Designing an antibody against an Asp23/Gls24 family stress protein

A protein surface crowded with both acidic and basic side chains is awkward to bind. Covering a charge strips away its water, so the binder must offer a salt bridge or hydrogen bond in return while still fitting closely. The target here, an Asp23/Gls24 family envelope stress response protein from Nonomuraea jabiensis, presented such a surface across a helix, nearby strands and their loops. All structures and outcomes below came from computer prediction, and binding was never measured.

The target sequence, possibly one domain of the protein, was: MAGLSGGLFGTVATYLPGRRLTGVSVNDRAVEIAIVATMERPLTETADEVRRAVTDLAGERRVNVRIDDIVEGP

The starting antibody Fv was: VH: EVQLEESGPELVRPGTSVKISCKASGYTFTSRAIGWVKQRPGHGFEWIGDIAPRSGDTTNNEKFRGKAILTADTSSSTAYMQLSSLTSEDSAVYFCARFDPFTNGFDYWGQGTSVTVSS VL: DIVLTQAAFSNPVTLGASASISCRSSKSVRQNPVENSLYWYLQKPGQSPQLLIYQASRLASGAPDRFSGSGSGTDFTLRISRVEAEDVGVYYCAQNLEEPLTFGGGTKLEIK

Predicted complex (target, then binder):
Amino acid sequence: MAGLSGGLFGTVATYLPGRRLTGVSVNDRAVEIAIVATMERPLTETADEVRRAVTDLAGERRVNVRIDDIVEGP
Amino acid sequence: EVQLEESGPELVRPGTSVKISCKASGYTFTSRAIGWVKQRPGHGFEWIGDIAPRSGDTTNNEKFRGKAILTADTSSSTAYMQLSSLTSEDSAVYFCARFDPFTNGFDYWGQGTSVTVSS
Amino acid sequence: DIVLTQAAFSNPVTLGASASISCRSSKSVRQNPVENSLYWYLQKPGQSPQLLIYQASRLASGAPDRFSGSGSGTDFTLRISRVEAEDVGVYYCAQNLEEPLTFGGGTKLEIK
Repeated sequence: MAGLSGGLFGTVATYLPGRRLTGVSVNDRAVEIAIVATMERPLTETADEVRRAVTDLAGERRVNVRIDDIVEGP
Repeated sequence: EVQLEESGPELVRPGTSVKISCKASGYTFTSRAIGWVKQRPGHGFEWIGDIAPRSGDTTNNEKFRGKAILTADTSSSTAYMQLSSLTSEDSAVYFCARFDPFTNGFDYWGQGTSVTVSS
Repeated sequence: DIVLTQAAFSNPVTLGASASISCRSSKSVRQNPVENSLYWYLQKPGQSPQLLIYQASRLASGAPDRFSGSGSGTDFTLRISRVEAEDVGVYYCAQNLEEPLTFGGGTKLEIK
């Protein structure tokens, strides 16, 4: 598992190229990933893509997705 | 393929302890948490807790504080649950299950270990 | 603790028909506009549970696409189209929004 101290936002961003990452929060139980989603795709698919991208990083933790904004297009 | 193999059935006397094992294979043992779940007729499923095998850190249901202790041995890819001070209320089937961060659910389950506490 | 309520038995269904199983949560399990921390497991006779549906509506890997989930907040439904004999078992909903993780009491699928 990656996820050494410091640079958590940058580490997560490496797993999510091309996504608008707006925040990362980690505690001993969960990783919360905040993004800006697009209207062009179903939000459930967007959430699953985030979960898939960070599954190995999260390891023992839940992955929670927060959607901070929804914009029209790419 | 991912497999979780639990130890065999236990018939034990009240007031004693029992230790159930859960041997993992088919994936990197330290990459996922292992949860433990109790199943009794009429009480459904009860979550006992989870263990992170790499660190040994646990998350525990308060209802099982002092009853269940979760440990892991990374060299044998085996998780353990020890139940202490056994009473008839501890008679149940106990499952280990792998936590999946993708779904936030348990994606693979052991076959279950029956514990029967009798005098 | 979040309580999940299920009827103990489904309405009996003939093979090939559709079935629905309900789960009600004592408090909302919504995580975001489209995800609810609600899960469906099937325990077939003599077997361990298997995950069918995650996040209320997403089909788990290896689950037949005859299974679908719907609902949001506190009321959830598992639907089974074209019920097969292998679908016999007890269906449990579960939540992982907050600890302790909790399960519904289970609904037994009956085939007439």

Residues are numbered sequentially along each chain, not by an antibody scheme. Binder residues are marked heavy or light, and all others belong to the target. A script chose the mutations, applying each set to the running best.

The first design changed heavy R to S at position 54 and light Q to R at position 31. It scored above the start and became the running best. In CDR-H2, heavy R54 had made no steady contact, whereas serine hydrogen-bonded to target E60, including through the backbone. In CDR-L1, light R31 kept the hydrogen bond to N64 and added packing against it. Either mutation could have supplied the gain.

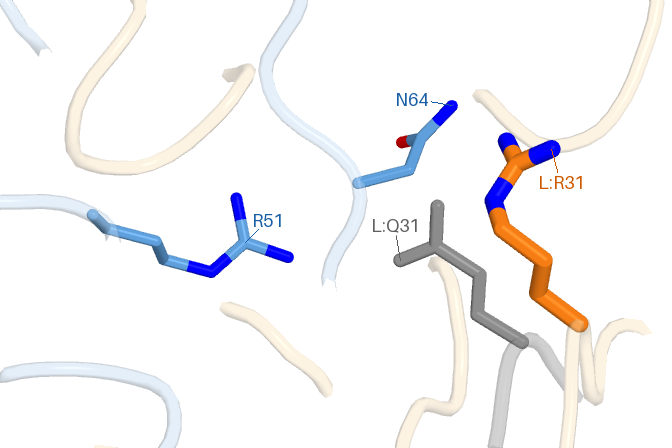
Light Q to R at position 31 near target R51 and N64, with the old side chain gray, the new one orange and target residues blue. Dashes in these pictures mark polar contacts in a single prediction; the discussion ignores those that don't recur across predictions.

Design 2 changed heavy D to K at position 57, heavy F to A at 102 and light R to F at 58. It scored above the running best, and all three mutations were kept. Heavy K57 formed a salt bridge with target D28, where aspartate had found no partner. In CDR-H3, heavy F102 had rested on D48, R51 and R52, while the smaller alanine sat against R52 and T55. In CDR-L2, light F58 gave up arginine's salt bridge to D48 and hydrogen bond to T44, but lay across T44, E45 and D48. Even polar side chains have carbon atoms that a ring can cover.

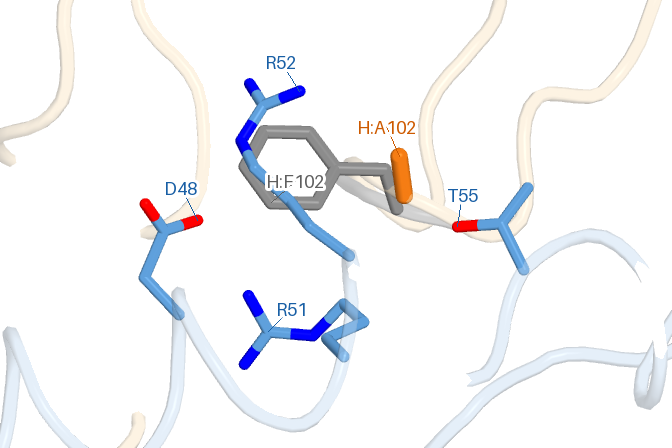
Heavy F to A at position 102, with target D48, R51, R52 and T55.

Design 3, with heavy K to D at position 57 and heavy F to Y at 99, scored far below the running best. The D28 salt bridge vanished, as did those from heavy R32 to D56 and heavy D50 to R29. Tyrosine in CDR-H3 still leaned on R62, so restoring an acid near D28 was a plausible cause, though the added hydroxyl could not be excluded.

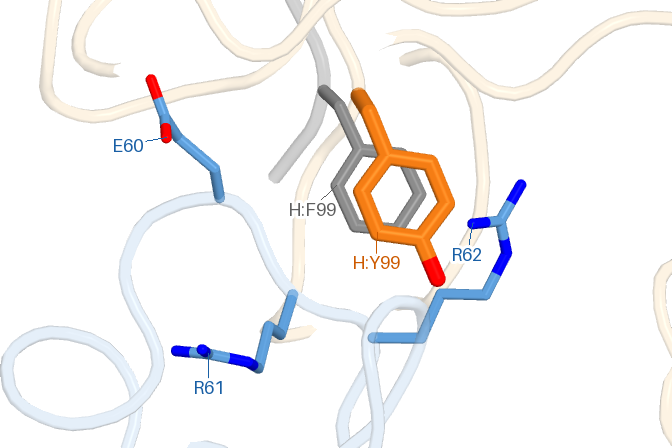
Heavy F to Y at position 99, with target E60, R61 and R62.

Changing heavy P to S at position 101 and light R to L at 31 put design 4 below the running best. Proline had nestled against target T55, A58 and G59, which serine only grazed. Leucine retained packing on N64 but could not hydrogen-bond to it. Both mutations thus weakened a contact.

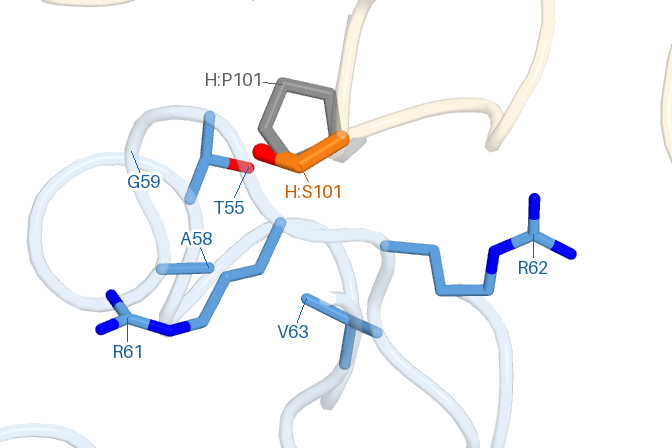
Heavy P to S at position 101, with target T55, A58, G59 and R62.

Design 5 changed heavy K to R at position 57 and light F to L at 58. It scored level with the running best and was not kept. Arginine preserved the D28 salt bridge, suggesting that either base could serve. Leucine covered D48 but not T44 or E45, with no evident net cost.

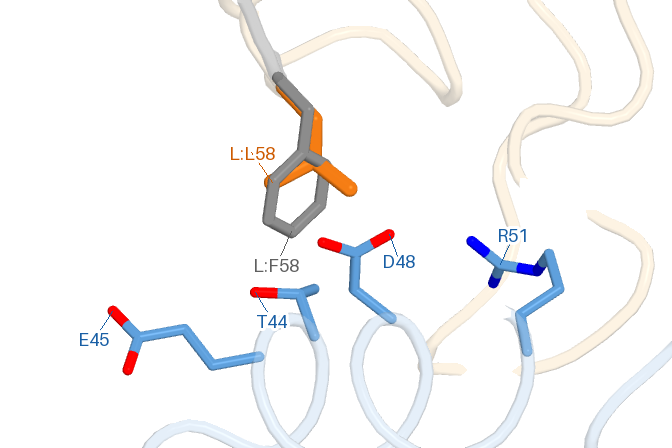
Light F to L at position 58, with target T44, E45 and D48.

Design 6 made three heavy mutations, R to N at position 32, A to N at 52 and K to R at 57, and scored far below the running best. No reliable pose was predicted. Since heavy R57 had been tolerated, suspicion fell on losing the CDR-H1 salt bridge to D56 or crowding E60, against which heavy A52 had fitted.

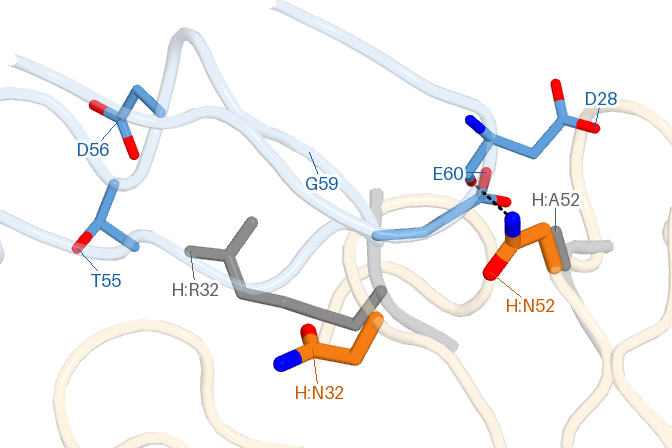
Heavy R to N at position 32 and A to N at 52, with target D56, G59 and E60.

In design 7, heavy D to L at position 50, light E to P at 35 and light F to V at 58 scored far below the running best. Its placement on the target was uncertain. The mutations removed acids that had paired with target R29 and R51, along with the ring over the helix, and their effects could not be separated.

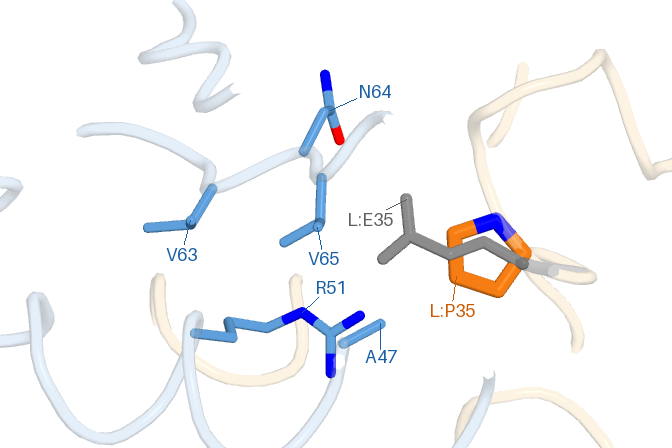
Light E to P at position 35, laid onto the earlier design's pose, with target A47, R51 and N64.

Design 8 reversed two earlier mutations, with heavy S to R at position 54 and heavy A to F at 102. It scored far below the running best, and the model could not place it with confidence. Serine had bonded to E60 and alanine had fitted against R52 and T55, so a small residue probably mattered at one or both sites.

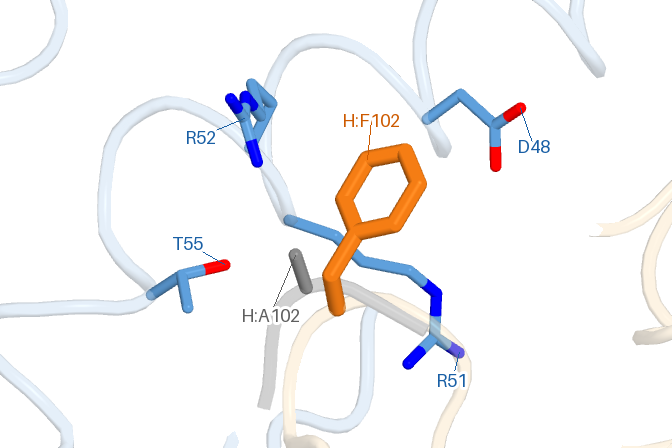
Heavy A to F at position 102, with target D48, R51, R52 and T55.

Design 9 carried light E to D at position 35, light Y to I at 54 and light Q to L at 55. It scored far below the running best, with no dependable pose. Light E35 and Q55 had both engaged target R51, and the framework residue light Y54 had hydrogen-bonded to D48 and R52. Isoleucine and leucine side chains make no hydrogen bonds, which may have left these charges poorly served.

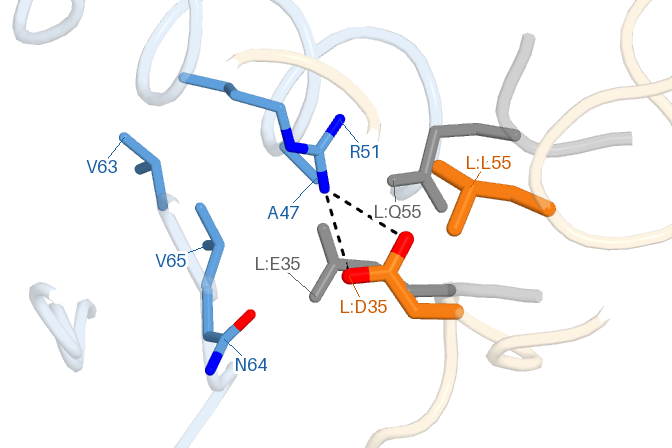
Light E to D at position 35 and Q to L at 55, with target A47, R51 and N64.

With light R to Y at position 31 and light N to G at 96, design 10 scored below the running best. Tyrosine packed on N64 and V65 and bonded to target E32, but lost the hydrogen bond to N64, as leucine had. In CDR-L3, glycine held R62 through its backbone, where asparagine had used its side chain.

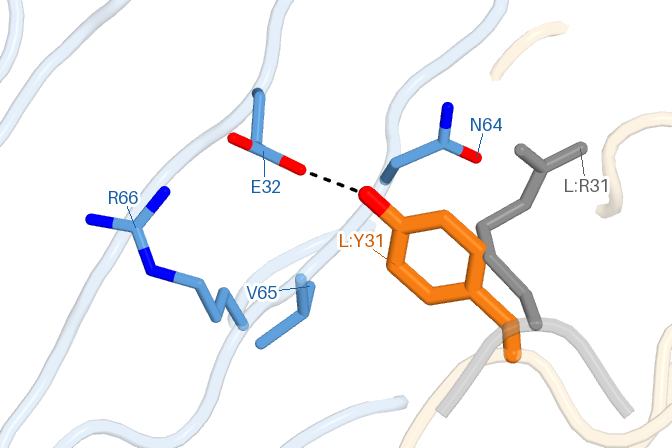
Light R to Y at position 31, with target E32, N64 and V65.

Design 11 changed heavy T to V at position 59 and light F to Y at 58, and scored below the running best. Valine resembles threonine in shape but lacks its hydroxyl, so it still touched R29 without the hydrogen bond. Tyrosine gained hydrogen bonds to T44 and the helix backbone while losing packing on E45. Added hydrogen bonds did not guarantee a net gain.

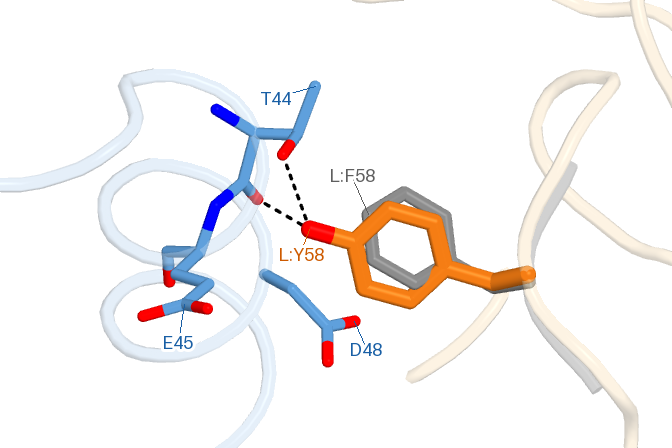
Light F to Y at position 58, with target T44, E45 and D48.

Design 12, with heavy D to L at position 100 and light E to D at 35, scored above the running best and replaced it. Heavy residue 100 only brushed T55 in either form, and the shorter light D35 lost the R51 salt bridge and A47 packing. These contacts did not explain the gain. It may have been indirect, since heavy A102 gained a backbone hydrogen bond to T55, light N96 gained one to R62, and light V34 settled on A47.

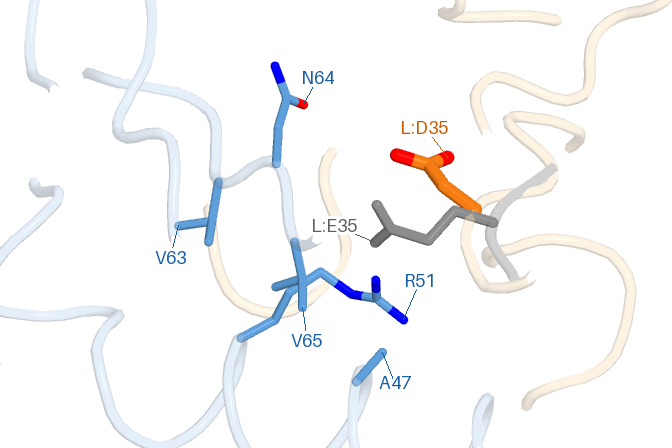
Light E to D at position 35, with target A47, R51 and N64.

Heavy R to Y at position 32 and heavy N to Y at 104 sent design 13 far below the running best. The D56 salt bridge was lost. Heavy Y104 found a hydrogen bond to R29 but gave up asparagine's bond to the V63 backbone, and neighbouring heavy F99 lost its packing on R62, perhaps through crowding.

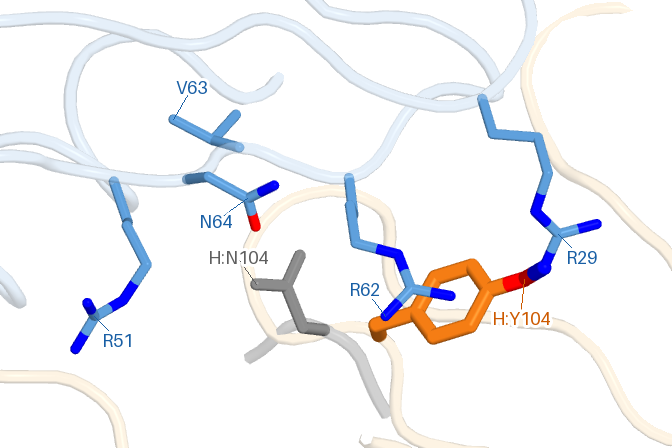
Heavy N to Y at position 104, with target R29, R62 and V63.

Design 14 changed heavy P to L at position 53 and light F to N at 58. It scored below the running best. Heavy L53 exchanged proline's packing on E60 for a backbone hydrogen bond, while light N58 made only faint contact with D48. Uncovering the helix was a likely cost, which new salt bridges to R29 and R62 elsewhere did not offset.

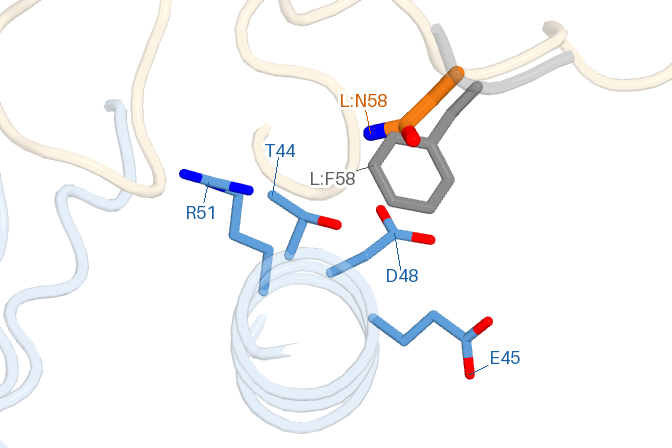
Light F to N at position 58, with target T44, E45 and D48.

Design 15, with heavy P to K at position 53 and heavy F to W at 99, scored about even with the running best and was set aside. Lysine replaced packing on E60 with a salt bridge and a backbone hydrogen bond. Tryptophan stayed on R62 and bonded to the R61 backbone. There appeared to be room for a larger ring.

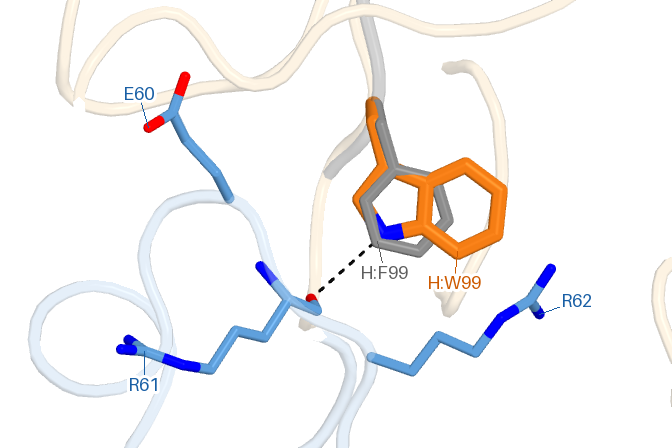
Heavy F to W at position 99, with target E60, R61 and R62.

Design 16 combined heavy P to H at position 101, light S to D at 37 and light F to L at 58. It scored far below the running best and yielded no trustworthy pose. Light L58 had been tolerated earlier, which pointed toward histidine in proline's niche by T55, A58 and G59, or the new acid where serine had skimmed R62.

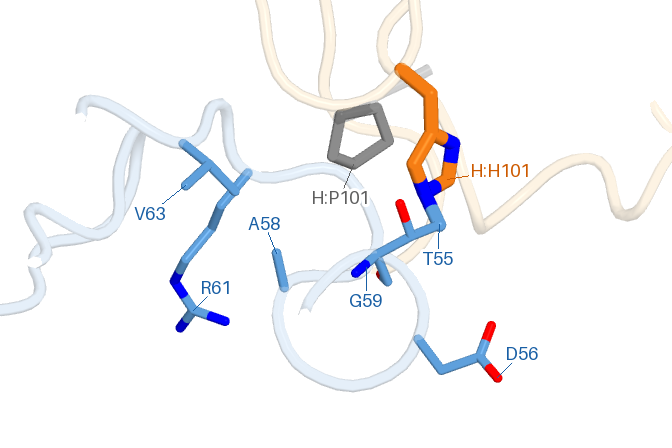
Heavy P to H at position 101, with target T55, A58 and G59.

Design 17 changed heavy P to Y at position 101 and light N to Q at 96, and scored far below the running best. Tyrosine lay along G59 to R62 and bonded to the E60 backbone, leaving T55 and A58. Light Q96 lost its hold on R62, and the heavy R32 salt bridge to D56 also broke, suggesting a wider shift in fit.

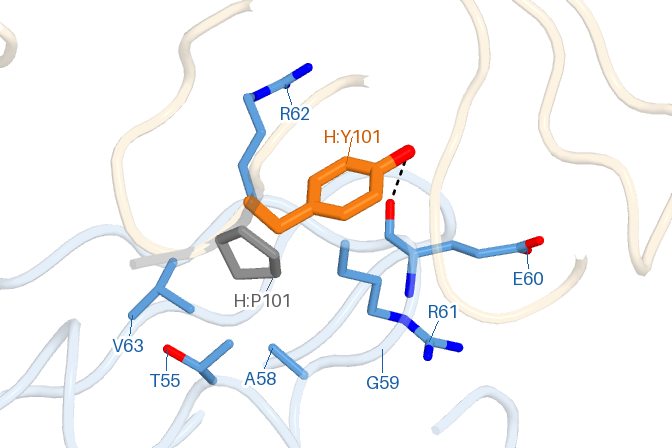
Heavy P to Y at position 101, with target T55, A58, G59 and R62.

Design 12 was the overall best, scoring far above the start with a confidently predicted interface. It carried heavy S54, K57, L100 and A102, and light R31, D35 and F58.

Its sequence was: VH: EVQLEESGPELVRPGTSVKISCKASGYTFTSRAIGWVKQRPGHGFEWIGDIAPSSGKTTNNEKFRGKAILTADTSSSTAYMQLSSLTSEDSAVYFCARFLPATNGFDYWGQGTSVTVSS VL: DIVLTQAAFSNPVTLGASASISCRSSKSVRRNPVDNSLYWYLQKPGQSPQLLIYQASFLASGAPDRFSGSGSGTDFTLRISRVEAEDVGVYYCAQNLEEPLTFGGGTKLEIK

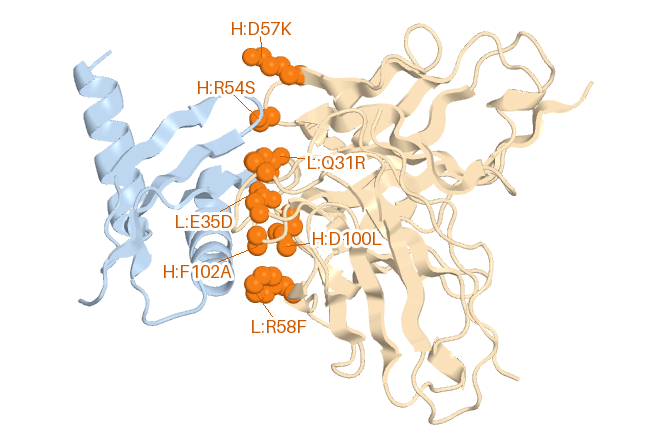
The final complex, with the target pale blue, the binder pale orange and side chains that differ from the start as orange spheres.

Because mutations were made in groups, the lessons for single positions remain inferences. The predictions favored basic residues facing target acids, with arginine at heavy 32 for D56 and lysine or arginine at heavy 57 for D28. They favored compact residues against the helix end and the E60 loop, namely proline at heavy 101, alanine at heavy 102 and serine at heavy 54. Phenylalanine or tryptophan at heavy 99 covered R62, and phenylalanine or leucine at light 58 covered D48. The best models also kept hydrogen bonds from heavy T59 to R29, heavy N104 to V63, light R31 to N64, light Y54 to D48 and light N96 to R62.

The predictions argued against replacing heavy P101 or R32, putting an acid opposite D28, restoring bulk at heavy 54 and 102 together, or trading away those hydrogen bonds. Overall, they favored a close fit with selected charges paired over simply adding larger side chains or more polar contacts.